# Fitting an antibody to a NUDIX hydrolase

The binder covers a patch of strands, loops and helix on a NUDIX hydrolase from Actinomycetes, where arginines and tryptophans lie among acidic side chains. It is an antibody Fv, a pair of heavy and light variable domains. All structures and changes in binding described here come from computation, not measurement.

Target sequence: MPKAAIMVVLDGLGNVLMMWRHRFIIDRWVWELPGGYVDPDEDPAITAAREVEEETGWRPRDVRPLGSFQPSVGTTDAENLLYVAMGADHIGDPVDINEAERVRWIPLASVRDRMARGEIVGAASQVALLHVLAYPPT

Starting design: VH: QITLKESGPTLVKPTQTLTLTCTFSGFSLSTSGVGVSWIRQPPGKALEWLASIWSDNKKDNNPSLKSRLTVTKDTSKNQVVLTMTNMDPVDTATYYCARVLDILGPTELFDVWGQGTLVTVSS VL: DIQMTQSPSSLSTSVGDRVTITCRASQGVYNFLAWYQQKPGKAPKLLIYAANTLQSGVASRFSGSGSGTDFTFTISSLQPEDVATYFCQQDESFSWTFGQGTKLEIK

A model of the two together, with the target as the first chain:
């Protein structure tokens, strides 16, 4: 499986950039972090930043590695690479987003409650957000 | 210098279709993160959001009314059009259009409103 | 839908008085709450967003506070031009809802 790259984009005001997206397998609308599959010939951090821009219309700044994990290590080699960005610039409308999907800056302080309410369910989103909550970047 | 103005019929008979036009100036729907929303206010009652249309062509409709609502835009004319089918006397209200923003952090705001147009639905 | 309930429904007070209006959401909306002023025969005007942030050009006598389900709007010293109906509005959900309004009058 190609690796995936996921990014926690922070605005410096206590918010994280997220996408409101429908997942047909579970038939639910959920908040997810932006990201995508890593291109074979590209630095994963560059792929992650480009996917953020395409999906959200925001260009991340000061991208740093956050970590990695394997969501299904017993069955599939599908590494998730995690990044954090310390700021972003709004450059336009997202070019790779479905009609009903939304982009919003979500208060980090709300993230635990949103997880408990089932609004954030994806493994990569939860791992990356919990990592930032446990180890706040400076 | 941002303005919005609602235009259309002020009297509609039950079962007819209402078509309202919002003409605006001082901003463009080609600007990312910008939209126009329709909100109504029955006499003496609370405001009720109806529909929104965005710069990226996303559309949102109030779920309780969505089968009756169509919203479209003409970016070159700075116009948004609301169509509402099967009007009933309970739909008598002042209809507003307003600019909505979704790129200013964690809130979506109706920051500038038109003056509204009263639509009366009666026999 | 998230229901917004305002209290009181009407209020009559004197110029210079402190005015307090409350808004309660039927479920948590974090800080996604706005306050609007609507003068008779006029469109609503946004005063406060994100619970406590003044919109540009709004007088400093207006303020907001609260989070979650309980919110307060305050006019520190009522002026004659503040006669209006005041509405709260949540934008946590993508089905925006408004409070029923509080009509403010001068004695």
């Amino acid at each position: 499986m190609p690796k995936a790259a996921i990014m926690v984009v922070l605005d410096g005001l206590g918010n994280v950039l997220m996408m409101w997206r429908h997942r047909f397998i579970i038939d639910r609308w959920v908040w997810e972090l932006p990201g995508g599959y890593v291109d074979p010939d590209e630095d994963p951090a560059i792929t992650a930043a480009r996917e953020v821009e395409e999906e959200t219309g925001w260009r991340p700044r000061d991208v740093r590695p956050l970590g990695s994990f394997q969501p299904s290590v017993g069955t599939t080699d599908a590494e998730n690479l995690l990044y954090v960005a310390m700021g972003a610039d709004h450059i336009g409308d997202p070019v790779d987003i479905n009609e009903a999907e939304r982009v919003r800056w979500i208060p980090l302080a709300s993230v635990r409650d949103r997880m408990a309410r089932g609004e954030i369910v994806g493994a990569a989103s939860q791992v990356a957000l919990l990592h930032v909550l446990a180890y706040p970047p400076t | 210098q941002i303005t919005l103005k609602e235009s259309g019929p002020t009297l509609v008979k039950p079962t007819q279709t209402l078509t309202l036009t919002c003409t605006f100036s001082g901003f463009s729907l080609s600007t990312s993160g910008v939209g126009v929303s329709w909100i109504r206010q029955p006499p003496g009652k609370a405001l009720e959001w109806l529909a929104s249309i965005w710069s990226d062509n996303k559309k949102d409709n109030n779920p309780s009314l969505k089968s009756r609502l169509t919203v479209t835009k003409d970016t070159s004319k700075n116009q948004v059009v609301l169509t509402m089918t099967n009007m009933d006397p309970v739909d008598t209200a002042t209809y507003y259009c307003a600019r909505v923003l979704d790129i200013l952090g964690p809130t979506e705001l109706f920051d500038v409103w038109g003056q509204g147009t009263l639509v009366t639905v009666s026999s | 839908d998230i229901q917004m309930t305002q209290s009181p429904s009407s209020l009559s007070t004197s110029v210079g008085d402190r005015v307090t209006i409350t808004c309660r959401a039927s479920q948590g909306v974090y800080n996604f709450l706005a306050w609007y002023q609507q003068k008779p025969g006029k469109a609503p005007k946004l005063l406060i967003y994100a619970a406590n942030t003044l919109q540009s050009g709004v007088a400093s006598r207006f303020s907001g506070s609260g989070s979650g389900t309980d919110f307060t709007f305050t006019i520190s010293s009522l002026q004659p031009e503040d006669v209006a109906t005041y509405f709260c509005q949540q934008d946590e959900s993508f089905s925006w809802t408004f409070g029923q309004g509080t009509k403010l009058e001068i004695k």

Binder residues carry H: for the heavy chain or L: for the light chain, while target residues have no prefix. Numbering is sequential along each chain, not by an antibody scheme.

## Step 1

Q: Is H:Ser32→Asp, in CDR-H1, expected to enhance or reduce affinity?

A: It is expected to do neither. Serine hydrogen-bonds to His90 and rests against Gly92. Aspartate keeps the Gly92 contact and bonds to the backbone of Asp93, but brings two negative charges together. Elsewhere, H:Glu108 loses its salt bridge to Arg102. Gains and losses may cancel, and serine stays.

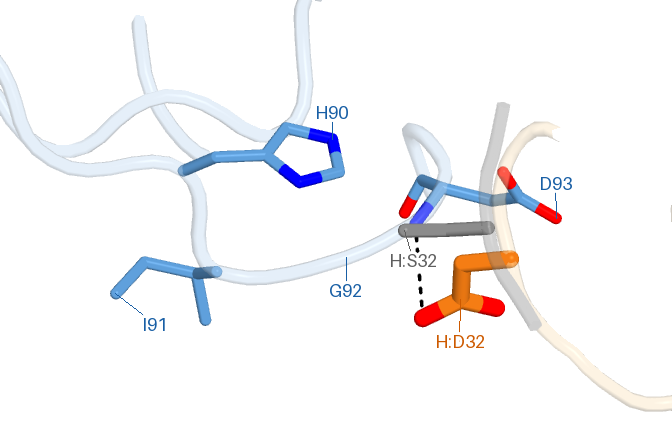
H:Ser32→Asp, with the old side chain gray, the new one orange, and target residues including His90, Gly92 and Asp93 blue. These views use one predicted model apiece and draw its polar contacts as dashes; the text follows the consensus of the predictions, so the two can differ.

## Step 2

Q: Is the antibody predicted to bind better with L:Phe32→Gln, in CDR-L1?

A: No, predicted binding is worse. The phenylalanine ring lies against Arg104 and Pro107, whereas glutamine only grazes Arg104. A broad, nonpolar face probably suits this spot better than a flexible amide, and phenylalanine is kept.

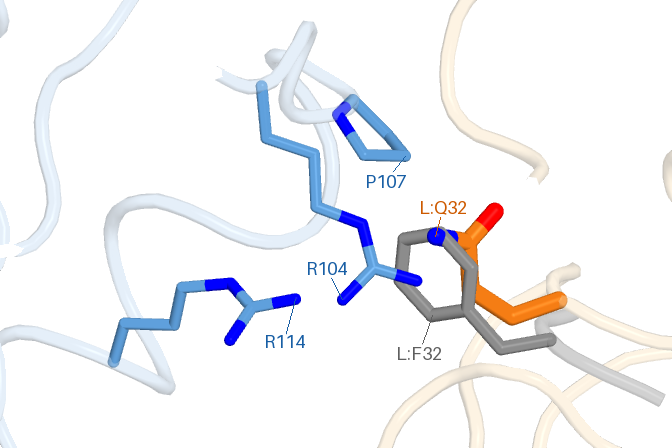
L:Phe32→Gln beside Arg104, Pro107 and Arg114.

## Step 3

Q: Are H:Ser32→His and, in CDR-H3, H:Ile103→Val together a predicted upgrade over the best design so far?

A: No, they are a predicted downgrade. Both original residues touch His90, serine through a hydrogen bond and isoleucine through packing. The variant cannot be placed reliably on the target, so its contacts offer no explanation. Neither mutation can be blamed alone, and both are dropped.

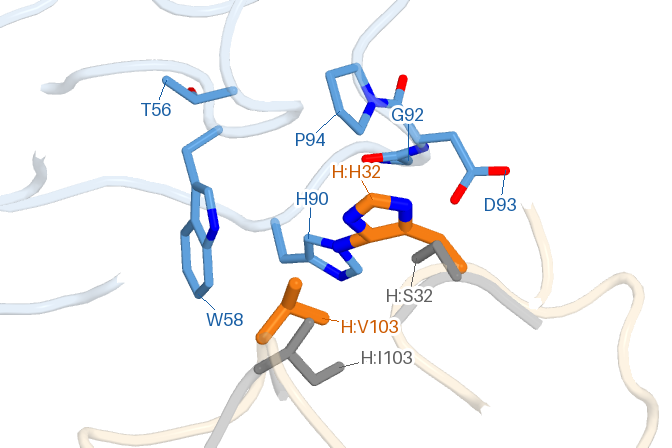
H:Ser32→His and H:Ile103→Val near Trp58, His90 and Asp93.

## Step 4

Q: Which direction does predicted binding move with H:Asp60→Asn, in CDR-H2?

A: Nowhere; the prediction stays about flat. Aspartate forms a salt bridge with Arg102, which the neutral asparagine hardly reaches. That bridge seems to add little, perhaps because burying charges offsets their attraction. Aspartate remains.

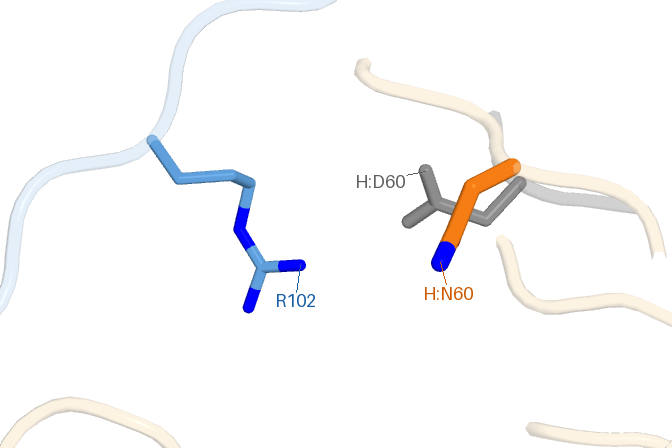
H:Asp60→Asn next to Arg102.

## Step 5

Q: Is H:Ser32→Arg expected to be affinity-enhancing or affinity-reducing?

A: It is expected to be reducing. Serine fits against His90 and Gly92, while the arginine variant has no dependable modelled arrangement. Since aspartate is tolerated here, arginine's length or positive charge may be the difficulty. Serine again stays.

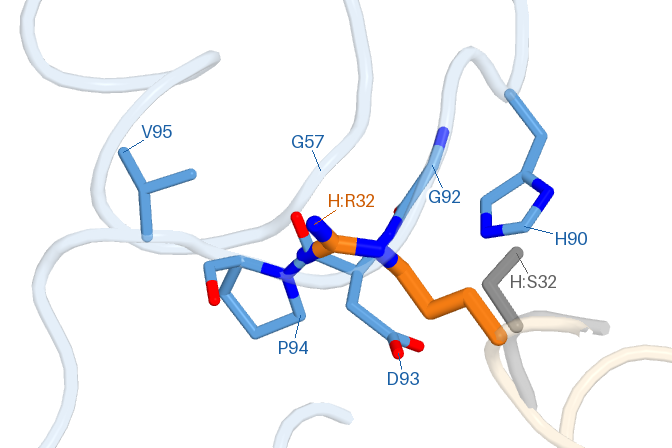
H:Ser32→Arg laid onto the earlier design's pose, near His90, Gly92 and Asp93.

## Step 6

Q: Does the modelled antibody bind better with H:Pro106→Val, in CDR-H3?

A: Yes, it is predicted to bind better. Proline skims Arg104, Trp105 and Pro107, and valine skims only the first two, so direct contacts do not explain the gain. Elsewhere, H:Leu104 gains packing against Trp58 and H:Lys58 against Ala100 and Arg102, while contacts with Gly92 and Asp93 lapse. Removing proline's rigid ring may let the loop settle differently. Valine is carried forward.

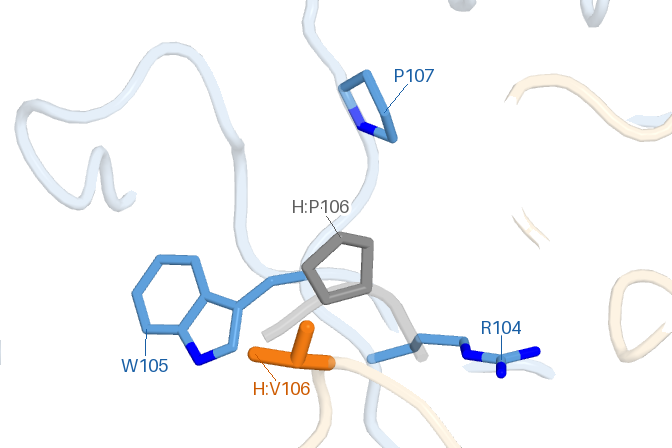
H:Pro106→Val alongside Arg104, Trp105 and Pro107.

## Step 7

Q: Is L:Glu92→Tyr, in CDR-L3, a computed upgrade for binding?

A: No, it is computed to be a large downgrade. Glutamate forms salt bridges with Arg114 and Arg117, despite the like charge of nearby Glu119. The variant's placement is uncertain, but neutral tyrosine cannot replace those bridges, a likely reason for the loss. Glutamate is retained.

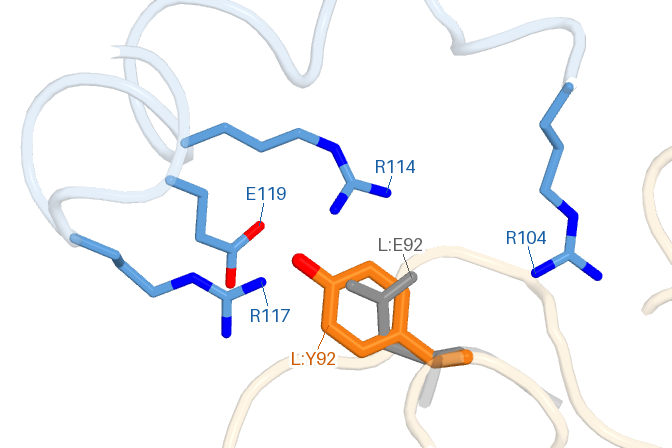
L:Glu92→Tyr superimposed on the earlier design's pose, with Arg114, Arg117 and Glu119.

## Step 8

Q: Which way does computed binding move with H:Gly105→Asn, in CDR-H3?

A: The prediction moves sharply upward. Glycine offers only a backbone-to-backbone hydrogen bond with the target's Trp105. Asparagine keeps it, adds hydrogen bonds to Trp58 and the backbone of Val103, and nestles against Val103. The backbone of L:Glu92 also gains a bond to Arg104. An amide both donates and accepts hydrogen bonds, which probably suits these strand residues. Asparagine is adopted.

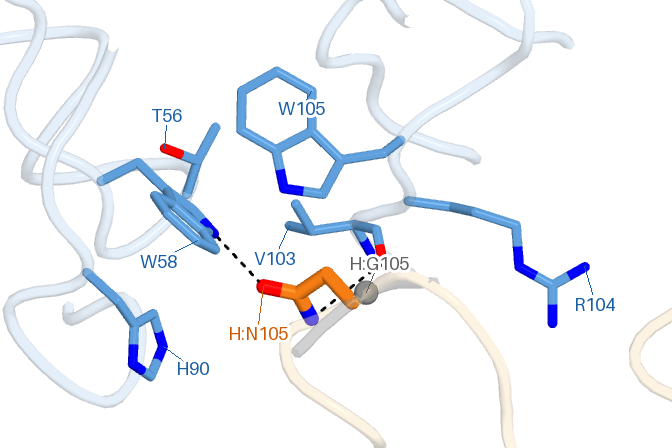
H:Gly105→Asn among Trp58, Val103 and Trp105.

## Step 9

Q: Are H:Leu104→Gly and H:Asn105→Gly together expected to enhance or reduce affinity?

A: They are expected to reduce it greatly. Leucine's packing against Trp58 and His90 disappears, as do asparagine's side-chain bonds, leaving the glycines with only backbone bonds to Trp105. L:Asp91 also loses a salt bridge to Arg104. Step 8 suggests that removing asparagine contributes, but leucine's share cannot be separated here. Neither mutation is kept.

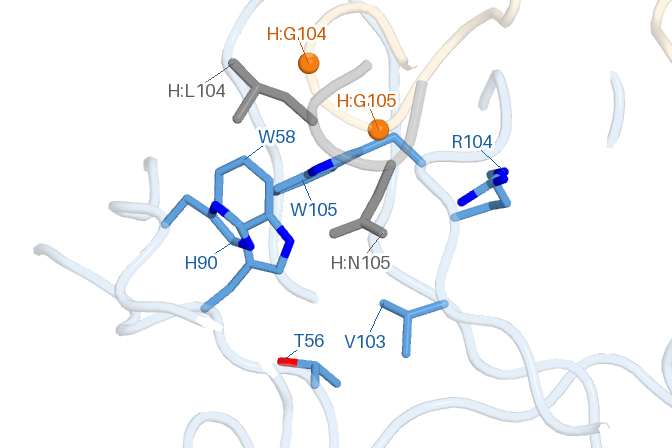
H:Leu104→Gly and H:Asn105→Gly with Trp58, His90, Val103 and Trp105.

## Step 10

Q: Is binding predicted to be better with H:Val100→Leu and H:Val106→Ser, both in CDR-H3?

A: Yes, it is predicted to be better. Neither valine nor leucine at H:100 touches the target steadily, and serine at H:106 brushes Arg104 and Trp105 as valine does. L:Glu92 even loses its backbone bond to Arg104. The contacts leave the gain unexplained, and neither mutation can take sole credit. Both join the best design so far.

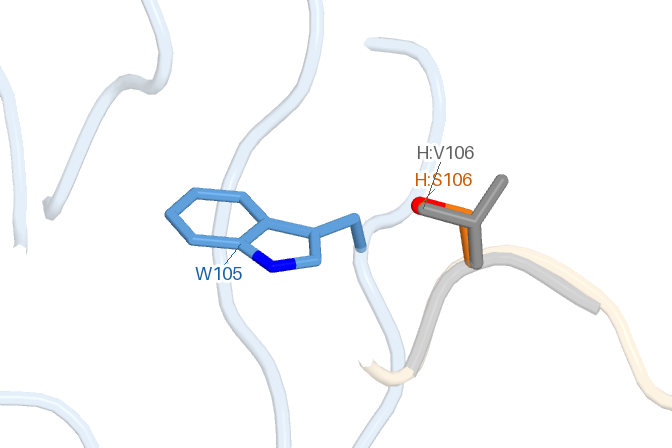
H:Val106→Ser beside Trp105.

## Step 11

Q: Is H:Asn105→Ile a predicted upgrade over the best design so far?

A: No, it is a steep predicted downgrade. Isoleucine preserves the backbone bond to Trp105 and presses against Trp58 and Trp105, but cannot make asparagine's hydrogen bonds to Trp58 and Val103. Glycine lacks them too, which suggests that these bonds matter more than filling space. Asparagine stays.

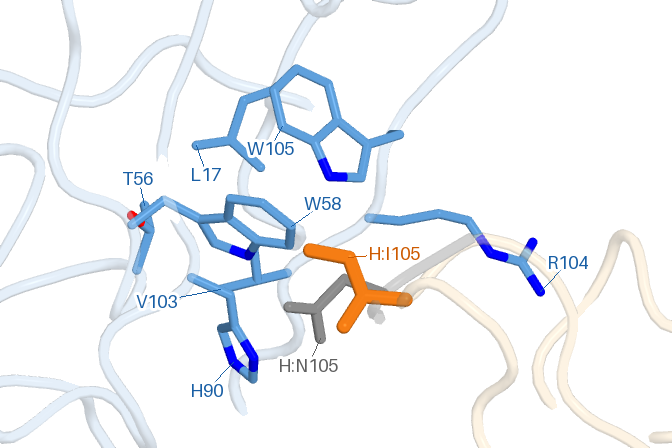
H:Asn105→Ile amid Trp58, Val103 and Trp105.

## Step 12

Q: Where does modelled binding go with H:Leu104→Gly alone?

A: Modelled binding goes far downward. Leucine covers Trp58 and His90, and without it no trustworthy pose emerges. This isolates one mutation from step 9 and suggests that leucine matters even with H:Asn105 present, through nonpolar packing or by keeping the loop less flexible. Leucine is retained.

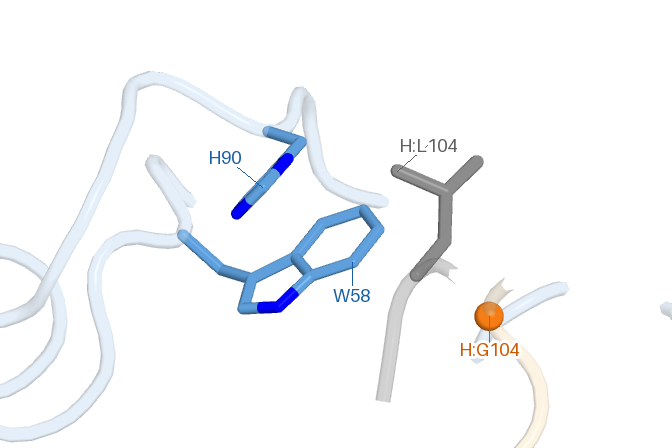
H:Leu104→Gly near Trp58 and His90.

## Step 13

Q: Is the combination of H:Ser106→Glu and L:Glu92→Leu expected to raise or lower affinity?

A: It is expected to lower it substantially. Serine makes only glancing contacts, while L:Glu92 pairs with Arg114 and Arg117. The variant's contacts cannot be assigned with confidence. Losing those salt bridges would fit step 7, although the new charge at H:106 could also contribute. Both mutations are discarded.

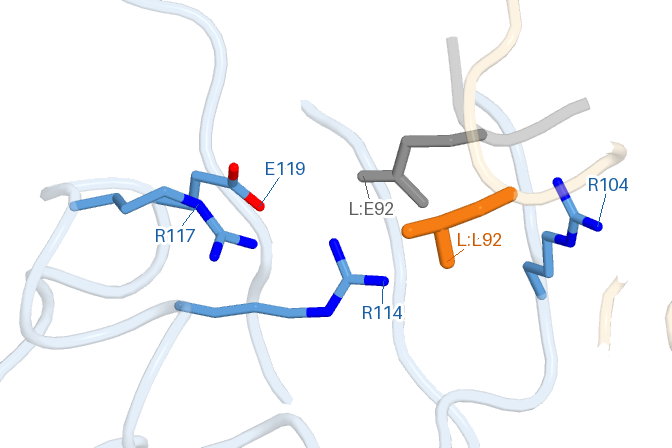
L:Glu92→Leu with Arg104, Arg114, Arg117 and Glu119.

## Step 14

Q: Which direction does predicted binding take with L:Tyr30→Leu, in CDR-L1?

A: The prediction falls a long way. Tyrosine lies along the helical residues Ser110, Asp113, Arg114 and Arg117, hydrogen-bonding to Asp113 and Arg117. Leucine touches only Pro107 and Ser110, and the backbone of L:Gly28 loses its bond to Arg117. The helix seems to need tyrosine's reach and hydrogen bonding, and tyrosine stays.

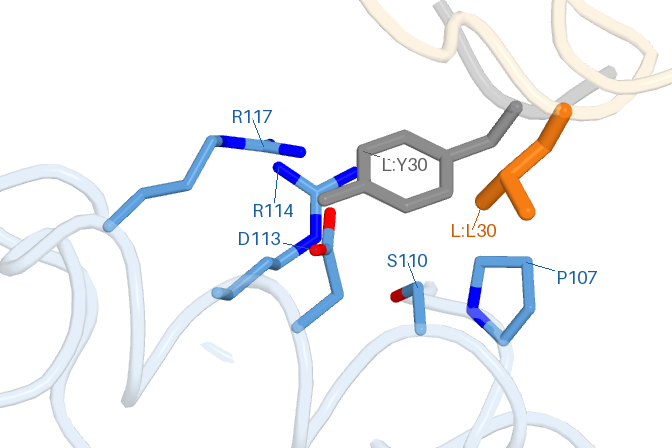
L:Tyr30→Leu beside Pro107, Ser110, Asp113, Arg114 and Arg117.

## The resulting design

The best design overall comes from step 10. It differs from the start by H:Val100→Leu, H:Gly105→Asn and H:Pro106→Ser, and is predicted to bind far better, with a confidently modelled interface.

Final design: VH: QITLKESGPTLVKPTQTLTLTCTFSGFSLSTSGVGVSWIRQPPGKALEWLASIWSDNKKDNNPSLKSRLTVTKDTSKNQVVLTMTNMDPVDTATYYCARLLDILNSTELFDVWGQGTLVTVSS VL: DIQMTQSPSSLSTSVGDRVTITCRASQGVYNFLAWYQQKPGKAPKLLIYAANTLQSGVASRFSGSGSGTDFTFTISSLQPEDVATYFCQQDESFSWTFGQGTKLEIK

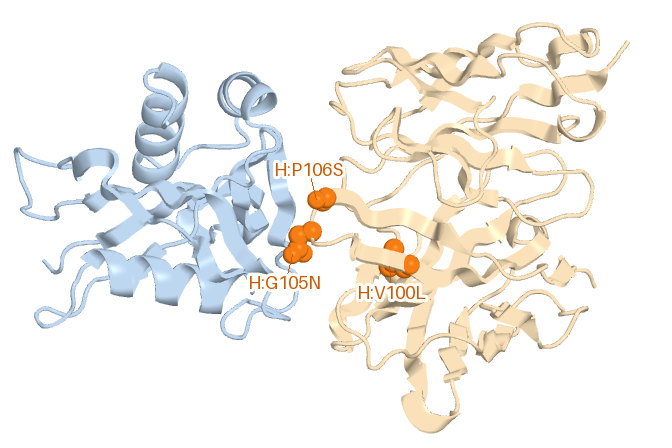
The whole final complex, with the target pale blue, the binder pale orange, and side chains that differ from the start as orange spheres.

## What this target wants

Against the target's strands, the predictions favor a nonpolar leucine at H:104 for Trp58 and His90, beside an asparagine at H:105 that hydrogen-bonds to Trp58 and Val103. Along the helix, they favor tyrosine at L:30 and a negative charge at L:92, facing Arg114 and Arg117. An aromatic ring at L:32 suits Arg104 and Pro107. L:Phe94 also lies against tryptophans and arginines, though no step tests it.

Leucine at H:100 and serine at H:106 are favored as a pair despite little direct contact, while the charge at H:60 appears dispensable. The predictions argue against glycine at H:104, glycine or isoleucine at H:105, arginine at H:32, giving up the rings at L:30 and L:32, and a bulky uncharged residue at L:92.